# Recognition of TonB by a Nanobody

The target was the energy transducer TonB from Paracoccaceae, possibly a single domain of it.

Target sequence: MGSASTDAMSSVIELRAHMRPDGGVERVEMLSANGPSEAGNRTAYETARRAVMRCAQNGALPADKYEQWQQIDMTFDYNAMRLR

Starting nanobody: QVQLVESGGGLVQAGGSLRLSCAASGSSFRDNNMGWYRQAPGKERELVAAILIGSLRIYADSVKGRFTISRDNAKNTVYLQMNSLKPEDTAVYYCNFRKDTGGGPLGDDDEYWGKGTPVTVSS

Predicted complex (target, then binder):
Amino acid sequence: MGSASTDAMSSVIELRAHMRPDGGVERVEMLSANGPSEAGNRTAYETARRAVMRCAQNGALPADKYEQWQQIDMTFDYNAMRLR
Amino acid sequence: QVQLVESGGGLVQAGGSLRLSCAASGSSFRDNNMGWYRQAPGKERELVAAILIGSLRIYADSVKGRFTISRDNAKNTVYLQMNSLKPEDTAVYYCNFRKDTGGGPLGDDDEYWGKGTPVTVSS
């Protein structure tokens, strides 16, 4: 029986960050998730959302052209992280 | 101090493939933000693909489904696999590295660029 954390390791999540004009993130929408359980997909999404917010806070998102980058679609894959 | 070395560019026919490599050196590495930008003559430099903290990946709409960014942390190398190349992909491709300093003070020298590797796609 896998935990939500263990199941999240198998999830690939597609996300959409909705950007503010100042380069911050208004919200993060989950577009799709493909993991083995809903709880695992939820855990993976929350991890990905926190990573998006951290990237935005550090200026790593391409926010310098708001009209071009009002929405940023991203892929999060836990297994890519575990490959070191 | 980070040094970035790109390779893999060149001349290729439309429909072909190339793999760009960017090896980063000069300090111990964490899972940092790396990406590829390109600039065609007379155009602004544009983001092509990025791989960010937490394994987040971003692609420009014009390359989705054709290009894949990946990273080998053991080799401190990021790759851009470019398939189904089109003449409009012709540009100089630049590797970018942005160090995550965790609360960035005024030190905005955390961004590094490679010299660029030219890619020409002929029809």
């Amino acid at each position: 029986m896998g935990s939500a954390s263990t199941d999240a390791m198998s999830s690939v999540i597609e996300l959409r960050a909705h950007m503010r004009p100042d380069g911050g993130v208004e919200r993060v929408e989950m577009l799709s998730a493909n993991g083995p359980s809903e709880a695992g997909n939820r855990t993976a999404y929350e991890t990905a959302r926190r990573a998006v917010m951290r990237c935005a806070q550090n200026g790593a998102l391409p926010a310098d052209k708001y009209e071009q980058w009002q929405q940023i679609d991203m892929t999060f894959d836990y297994n890519a992280m575990r490959l070191r | 101090q980070v040094q970035l070395v790109e390779s893999g560019g060149g001349l290729v026919q439309a429909g072909g493939s190339l793999r760009l490599s960017c090896a980063a050196s000069g300090s111990s590495f964490r899972d940092n933000n790396m990406g590829w930008y390109r600039q065609a003559p007379g155009k602004e430099r544009e983001l092509v693909a990025a791989i960010l903290i937490g394994s987040l990946r971003i692609y420009a709409d014009s390359v989705k489904g054709r290009f894949t960014i990946s990273r080998d942390n053991a080799k401190n190398t990021v790759y851009l696999q470019m398939n189904s190349l089109k003449p409009e992909d012709t540009a100089v491709y630049y590797c970018n590295f942005r160090k995550d300093t965790g609360g960035g003070p005024l030190g905005d020298d955390d961004e590094y660029w490679g010299k660029g590797t030219p890619v020409t796609v002929s029809s």

Residues are numbered sequentially along each chain, not by an antibody scheme. All structures and binding changes were computed, and none was measured.

The binder's CDR2 lay across a target helix (A51, V52, C55) and strand (I72 to F76). CDR1 and CDR3 met target residues N58 to A60, while framework L47 rested on target P62 and W69. Each round altered the current lead, initially this design, and changes were kept only where stated.

## Round 1: N33S

Binder N33, in CDR1, rested against target A60 and was shortened to serine. Relative to the current lead, N33S was predicted to bind far worse. No reliable pose emerged, but serine may have been too short to reach the target loop.

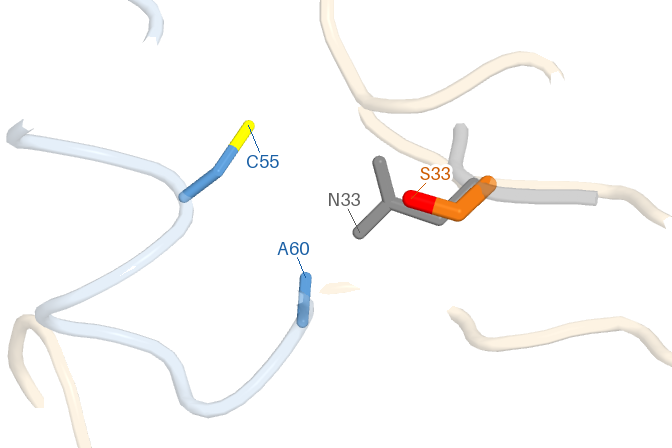
N33S, overlaid on the lead's pose near target C55 and A60, with the old side chain gray, the new one orange and target residues blue. These views use one predicted model apiece and draw its polar contacts as dashes; the description keeps to bonds found in a majority of the models.

## Round 2: S55N and I58R

In CDR2, S55 touched target A80 and M81 and hydrogen-bonded to the M81 backbone, while I58 lay on target I72 and M74. With S55N and I58R made, the binder was expected to grip more loosely. Its placement was uncertain. Arginine would bring charge onto a nonpolar patch, though neither change could be blamed alone.

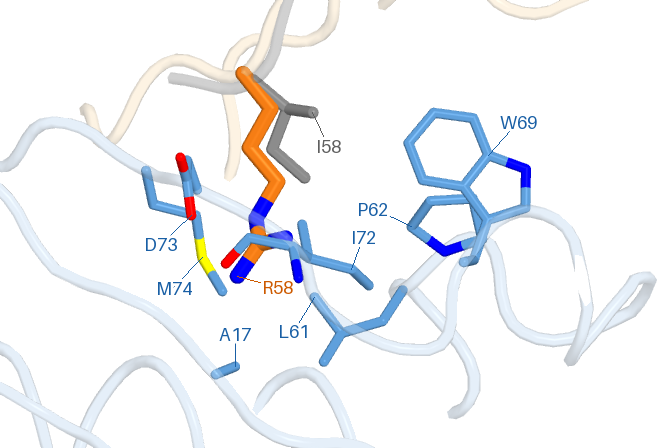
I58R, overlaid on the lead's pose near target W69, I72 and M74.

## Round 3: L56Y

Binder L56 nestled among target A51, V52, M74 and F76, between helix and strand. With tyrosine there, predicted binding fell sharply. The variant had no dependable pose, and the large, hydroxyl-bearing ring plausibly suited this hydrophobic pocket poorly.

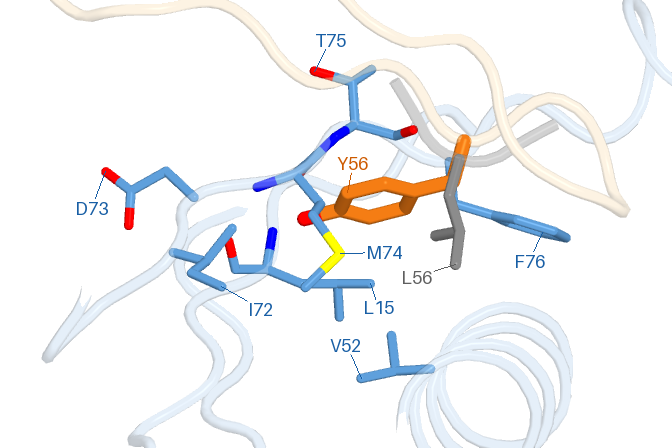
L56Y, overlaid on the lead's pose near target V52, M74 and F76.

## Round 4: L56V

The same pocket-filling leucine was exchanged for valine. The computed verdict was a much weaker binder, again without a trustworthy pose. Valine is nonpolar but shorter and branched closer to the backbone, so the pocket apparently required shape as well as hydrophobicity.

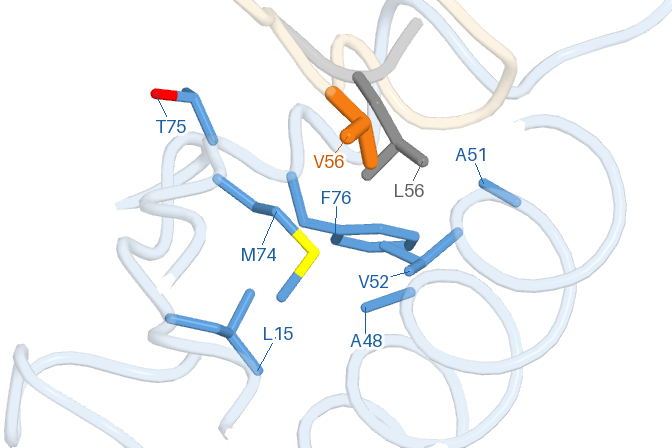
L56V amid target A51, V52, M74 and F76.

## Round 5: S55G

Binder S55, beside target A80 and M81, became glycine. Compared with the lead, S55G was modelled as binding far worse. The complex could not be placed with confidence. Losing the hydroxyl, or making the CDR2 turn more flexible, might have been responsible.

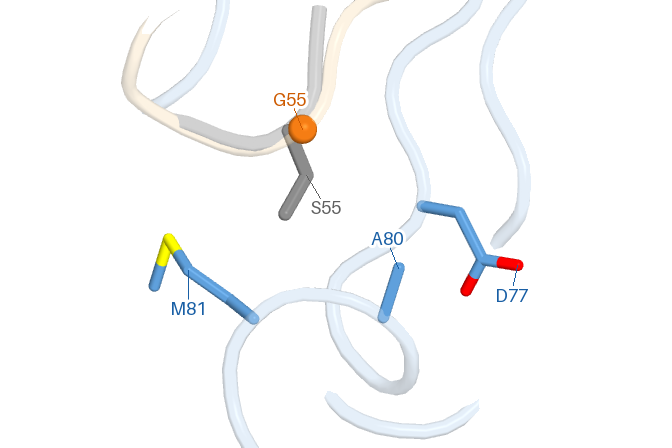
S55G, overlaid on the lead's pose near target D77, A80 and M81.

## Round 6: G54W

Binder G54, in CDR2, only grazed target A51, F76 and M81. Once G54W was made, the predicted grip tightened, and the variant became the current lead. Tryptophan spread over target T47, R50, A51 and M81, although binder S55 lost contact with M81. The broad indole probably buried surface that glycine had left uncovered.

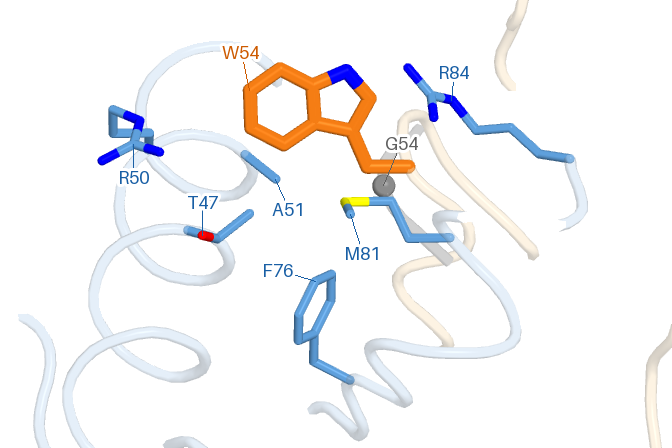
G54W beside target T47, R50, A51 and M81.

## Round 7: R57I

Binder R57, which formed a backbone-to-backbone hydrogen bond with target T75, became isoleucine. Binding was expected to increase, and R57I was carried forward. The bond persisted, while binder I58 lost a contact with target W69, so the contacts did not explain the gain. Isoleucine's preference for an extended backbone may have steadied the strand pairing.

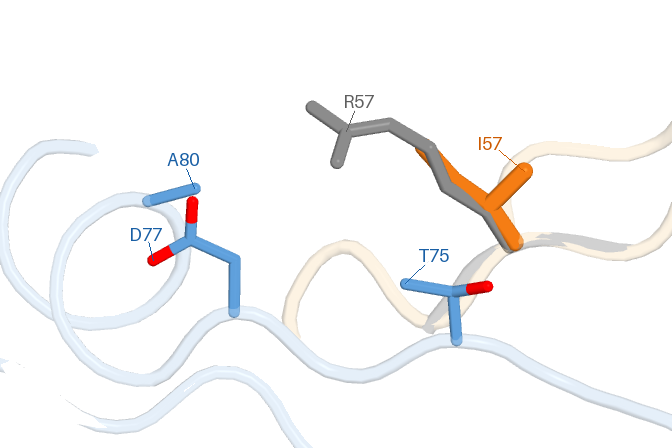
R57I near target T75, D77 and A80.

## Round 8: D31Y

In the lead, CDR1 residue D31 formed a salt bridge with target R84. Its tyrosine variant was computed to be a worse binder. Y31 made no lasting contact, and binder W54 lost target T47. The likely cost was removing the negative charge that complemented the arginine.

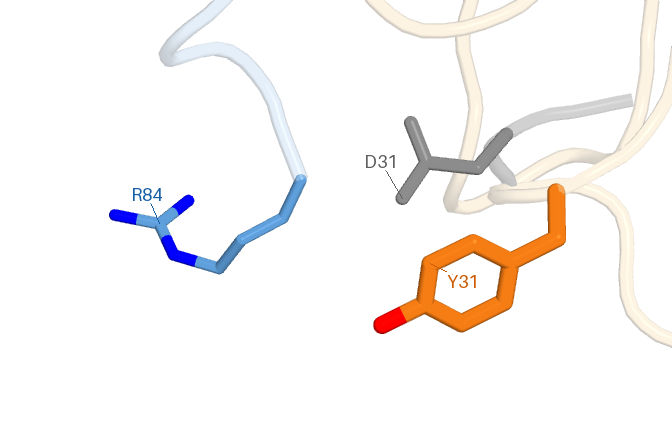
D31Y near target R84.

## Round 9: L56F

Binder L56, still among target A51, V52, M74 and F76, became phenylalanine. Against the lead, L56F was predicted to bind far worse. The ring also reached target L15, A48 and C55, and binder K64 gained a salt bridge to target D73. However, binder N33, I53 and W54 lost target A60, R54 and T47, respectively. An oversized residue probably shifted the binder, consistent with a pocket that favored leucine over tyrosine and valine too.

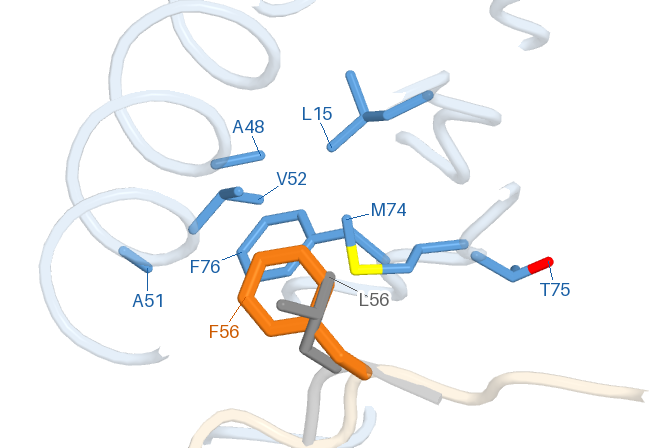
L56F amid target L15, A48, A51, V52, M74 and F76.

## Round 10: L52K

Binder L52, in CDR2, leaned on target C55. With lysine in its place, the binder was expected to hold far more loosely. No credible pose was obtained. Burying a charge against this nonpolar spot would probably have been costly.

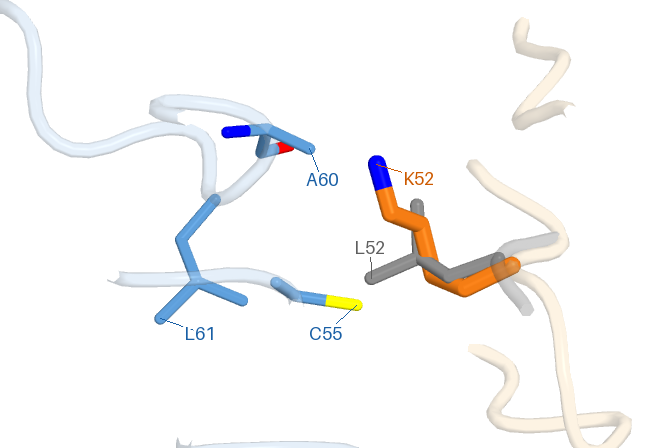
L52K, overlaid on the lead's pose near target C55, A60 and L61.

## Round 11: W54R

Binder W54 by now covered target T47, R50, A51, M81 and R84. With W54R, modelled binding decreased. The new arginine packed only against A51 and sat close to the target's own R54, while binder D31 lost its salt bridge. Reduced coverage and charge repulsion probably outweighed new contacts elsewhere, including a backbone bond from binder S55 to target D77.

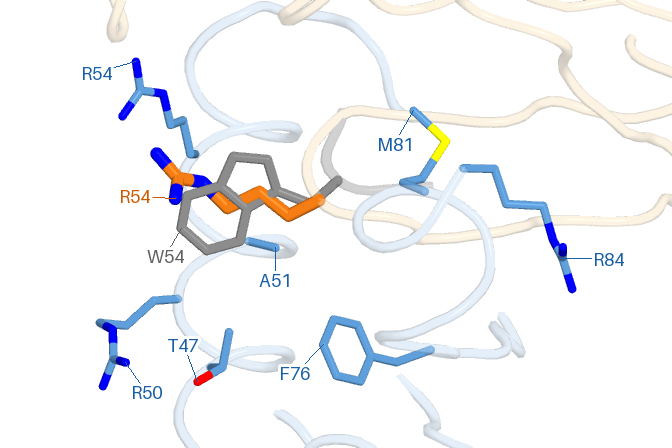
W54R near target R50, A51, R54 and M81.

## Round 12: G102S and L106P

In CDR3, G102 brushed target R54 and N58, and L106 lay against N58. The prediction for G102S with L106P was a better binder, and both entered the lead. S102 merely skimmed R54, and P106 kept the N58 contact. Binder R98 gained packing on target G59 and A60, and I58 regained target W69, though binder G103 lost a backbone bond to N58. Both changes could have stiffened the loop, but their contributions were not separated.

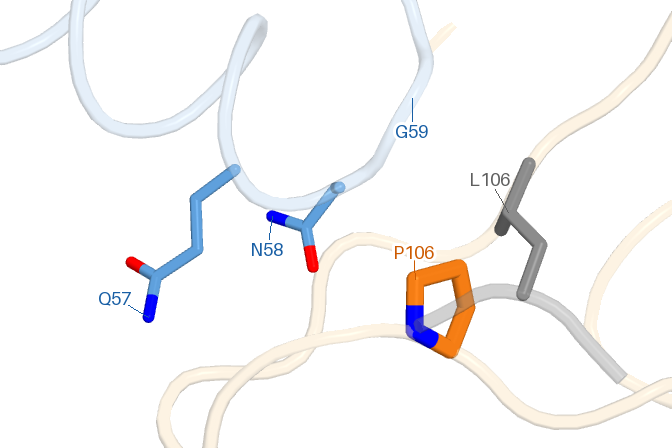
L106P beside target Q57, N58 and G59.

## Round 13: K99E

Binder K99, in CDR3, had no persistent target contact and became glutamate. Relative to the lead, K99E was predicted to bind about the same, and it was not kept. E99 scarcely reached target N58, so its charge probably mattered little.

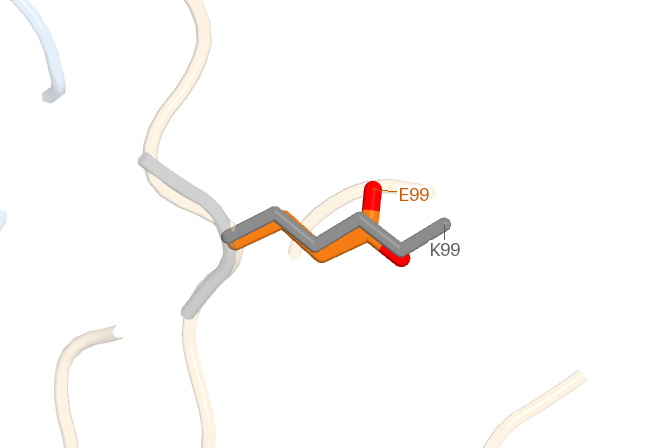
K99E, with no target residue close enough to draw.

## Round 14: R98Y

Binder R98 hydrogen-bonded to the backbone of target G59 and lay along G59 and A60. Once R98Y was made, the computed grip was far looser. Tyrosine only brushed those residues, and framework R45 lost its backbone bond to target K65. The rigid ring presumably could not match arginine's flexible reach and hydrogen bonding.

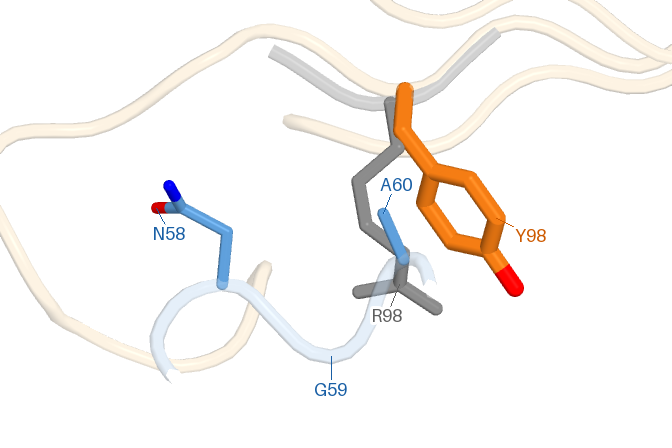
R98Y near target N58, G59 and A60.

## Round 15: D100G

Binder D100, in CDR3, formed a salt bridge with target R54 and a hydrogen bond with N58. With glycine there, binding was expected to drop steeply. Both interactions vanished, CDR2 contacts were reshuffled, and binder N33 left target A60. The carboxylate had probably anchored CDR3 to the helix.

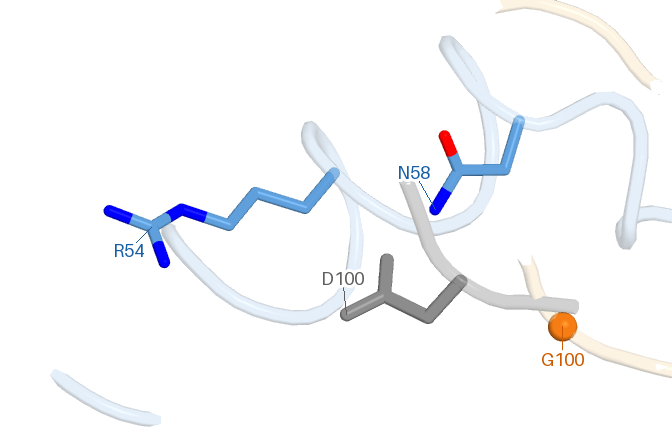
D100G near target R54 and N58.

## Round 16: W54F and P106L

Binder W54 spanned target T47, R50, A51, M81 and R84, and P106 touched target N58. W54F with P106L was computed to be a weaker binder. Phenylalanine retained only A51 and M81, L106 made no steady contact, and binder L56 lost target M74. The smaller ring and a looser CDR3 could each have contributed.

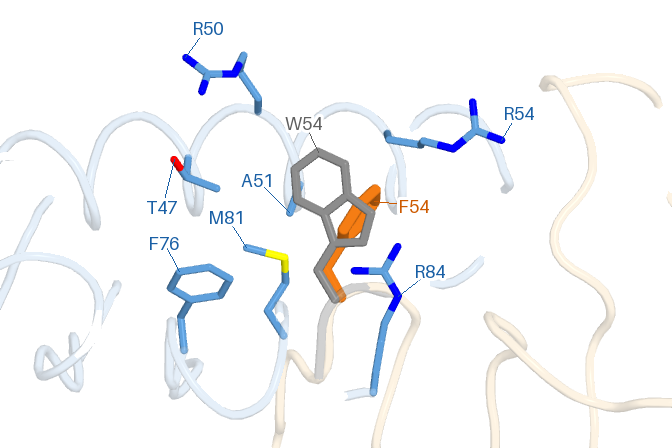
W54F near target T47, R50, A51 and M81.

## Round 17: S55F and P106S

Binder S55 touched target A80, and P106 met target N58. Compared with the lead, S55F with P106S was predicted to bind worse. F55 reached target F76, D77, Y78 and M81 and formed a backbone bond with D77, but S106 made no stable contact. Binder D31 lost its salt bridge, R45 its backbone bond and W54 its contact with target M81. Crowding in CDR2, a more mobile CDR3 or both may have offset the added packing.

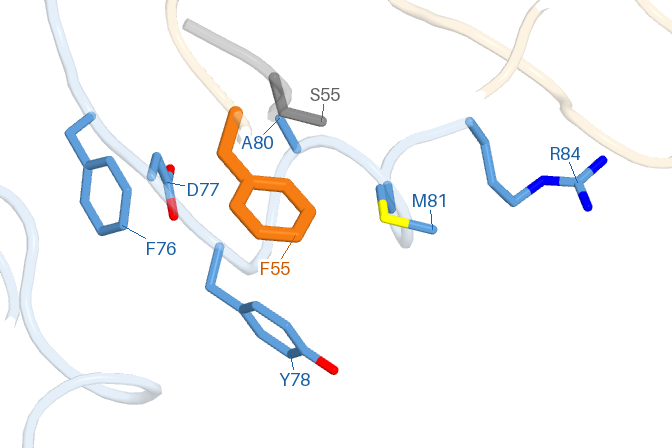
S55F beside target F76, D77, Y78 and M81.

## The Resulting Design

The best design, from round 12, carried G54W, R57I, G102S and L106P. It was predicted to bind far better than the start, with moderate confidence in its interface.

Final sequence: QVQLVESGGGLVQAGGSLRLSCAASGSSFRDNNMGWYRQAPGKERELVAAILIWSLIIYADSVKGRFTISRDNAKNTVYLQMNSLKPEDTAVYYCNFRKDTSGGPPGDDDEYWGKGTPVTVSS

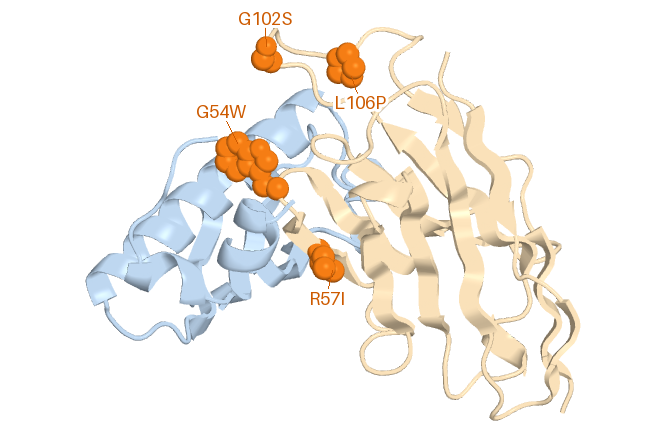
The whole final complex, with the target pale blue, the binder pale orange and the changed side chains as orange spheres.

## What the Target Favors

The predictions favored a closely fitted hydrophobic center in CDR2. Binder position 56 wanted leucine in the pocket of target A51, V52, M74 and F76, and position 54 wanted a broad tryptophan over target T47, R50, A51 and M81. Nonpolar L52 suited target C55, and isoleucine outperformed arginine at 57, where the backbone paired with target T75. No tested variant improved on binder S55 or I58.

Around that center, the predictions favored polar partners: binder D31 and D100 for target R84 and R54, R98 for the target G59 backbone, and N33 beside target A60. S102 and P106 were favored as a pair, while position 99 tolerated a charge reversal.

The predictions argued against resizing L56, placing positive charge at 52 or 54, removing the polar anchors, and gaining local contacts at the expense of established ones.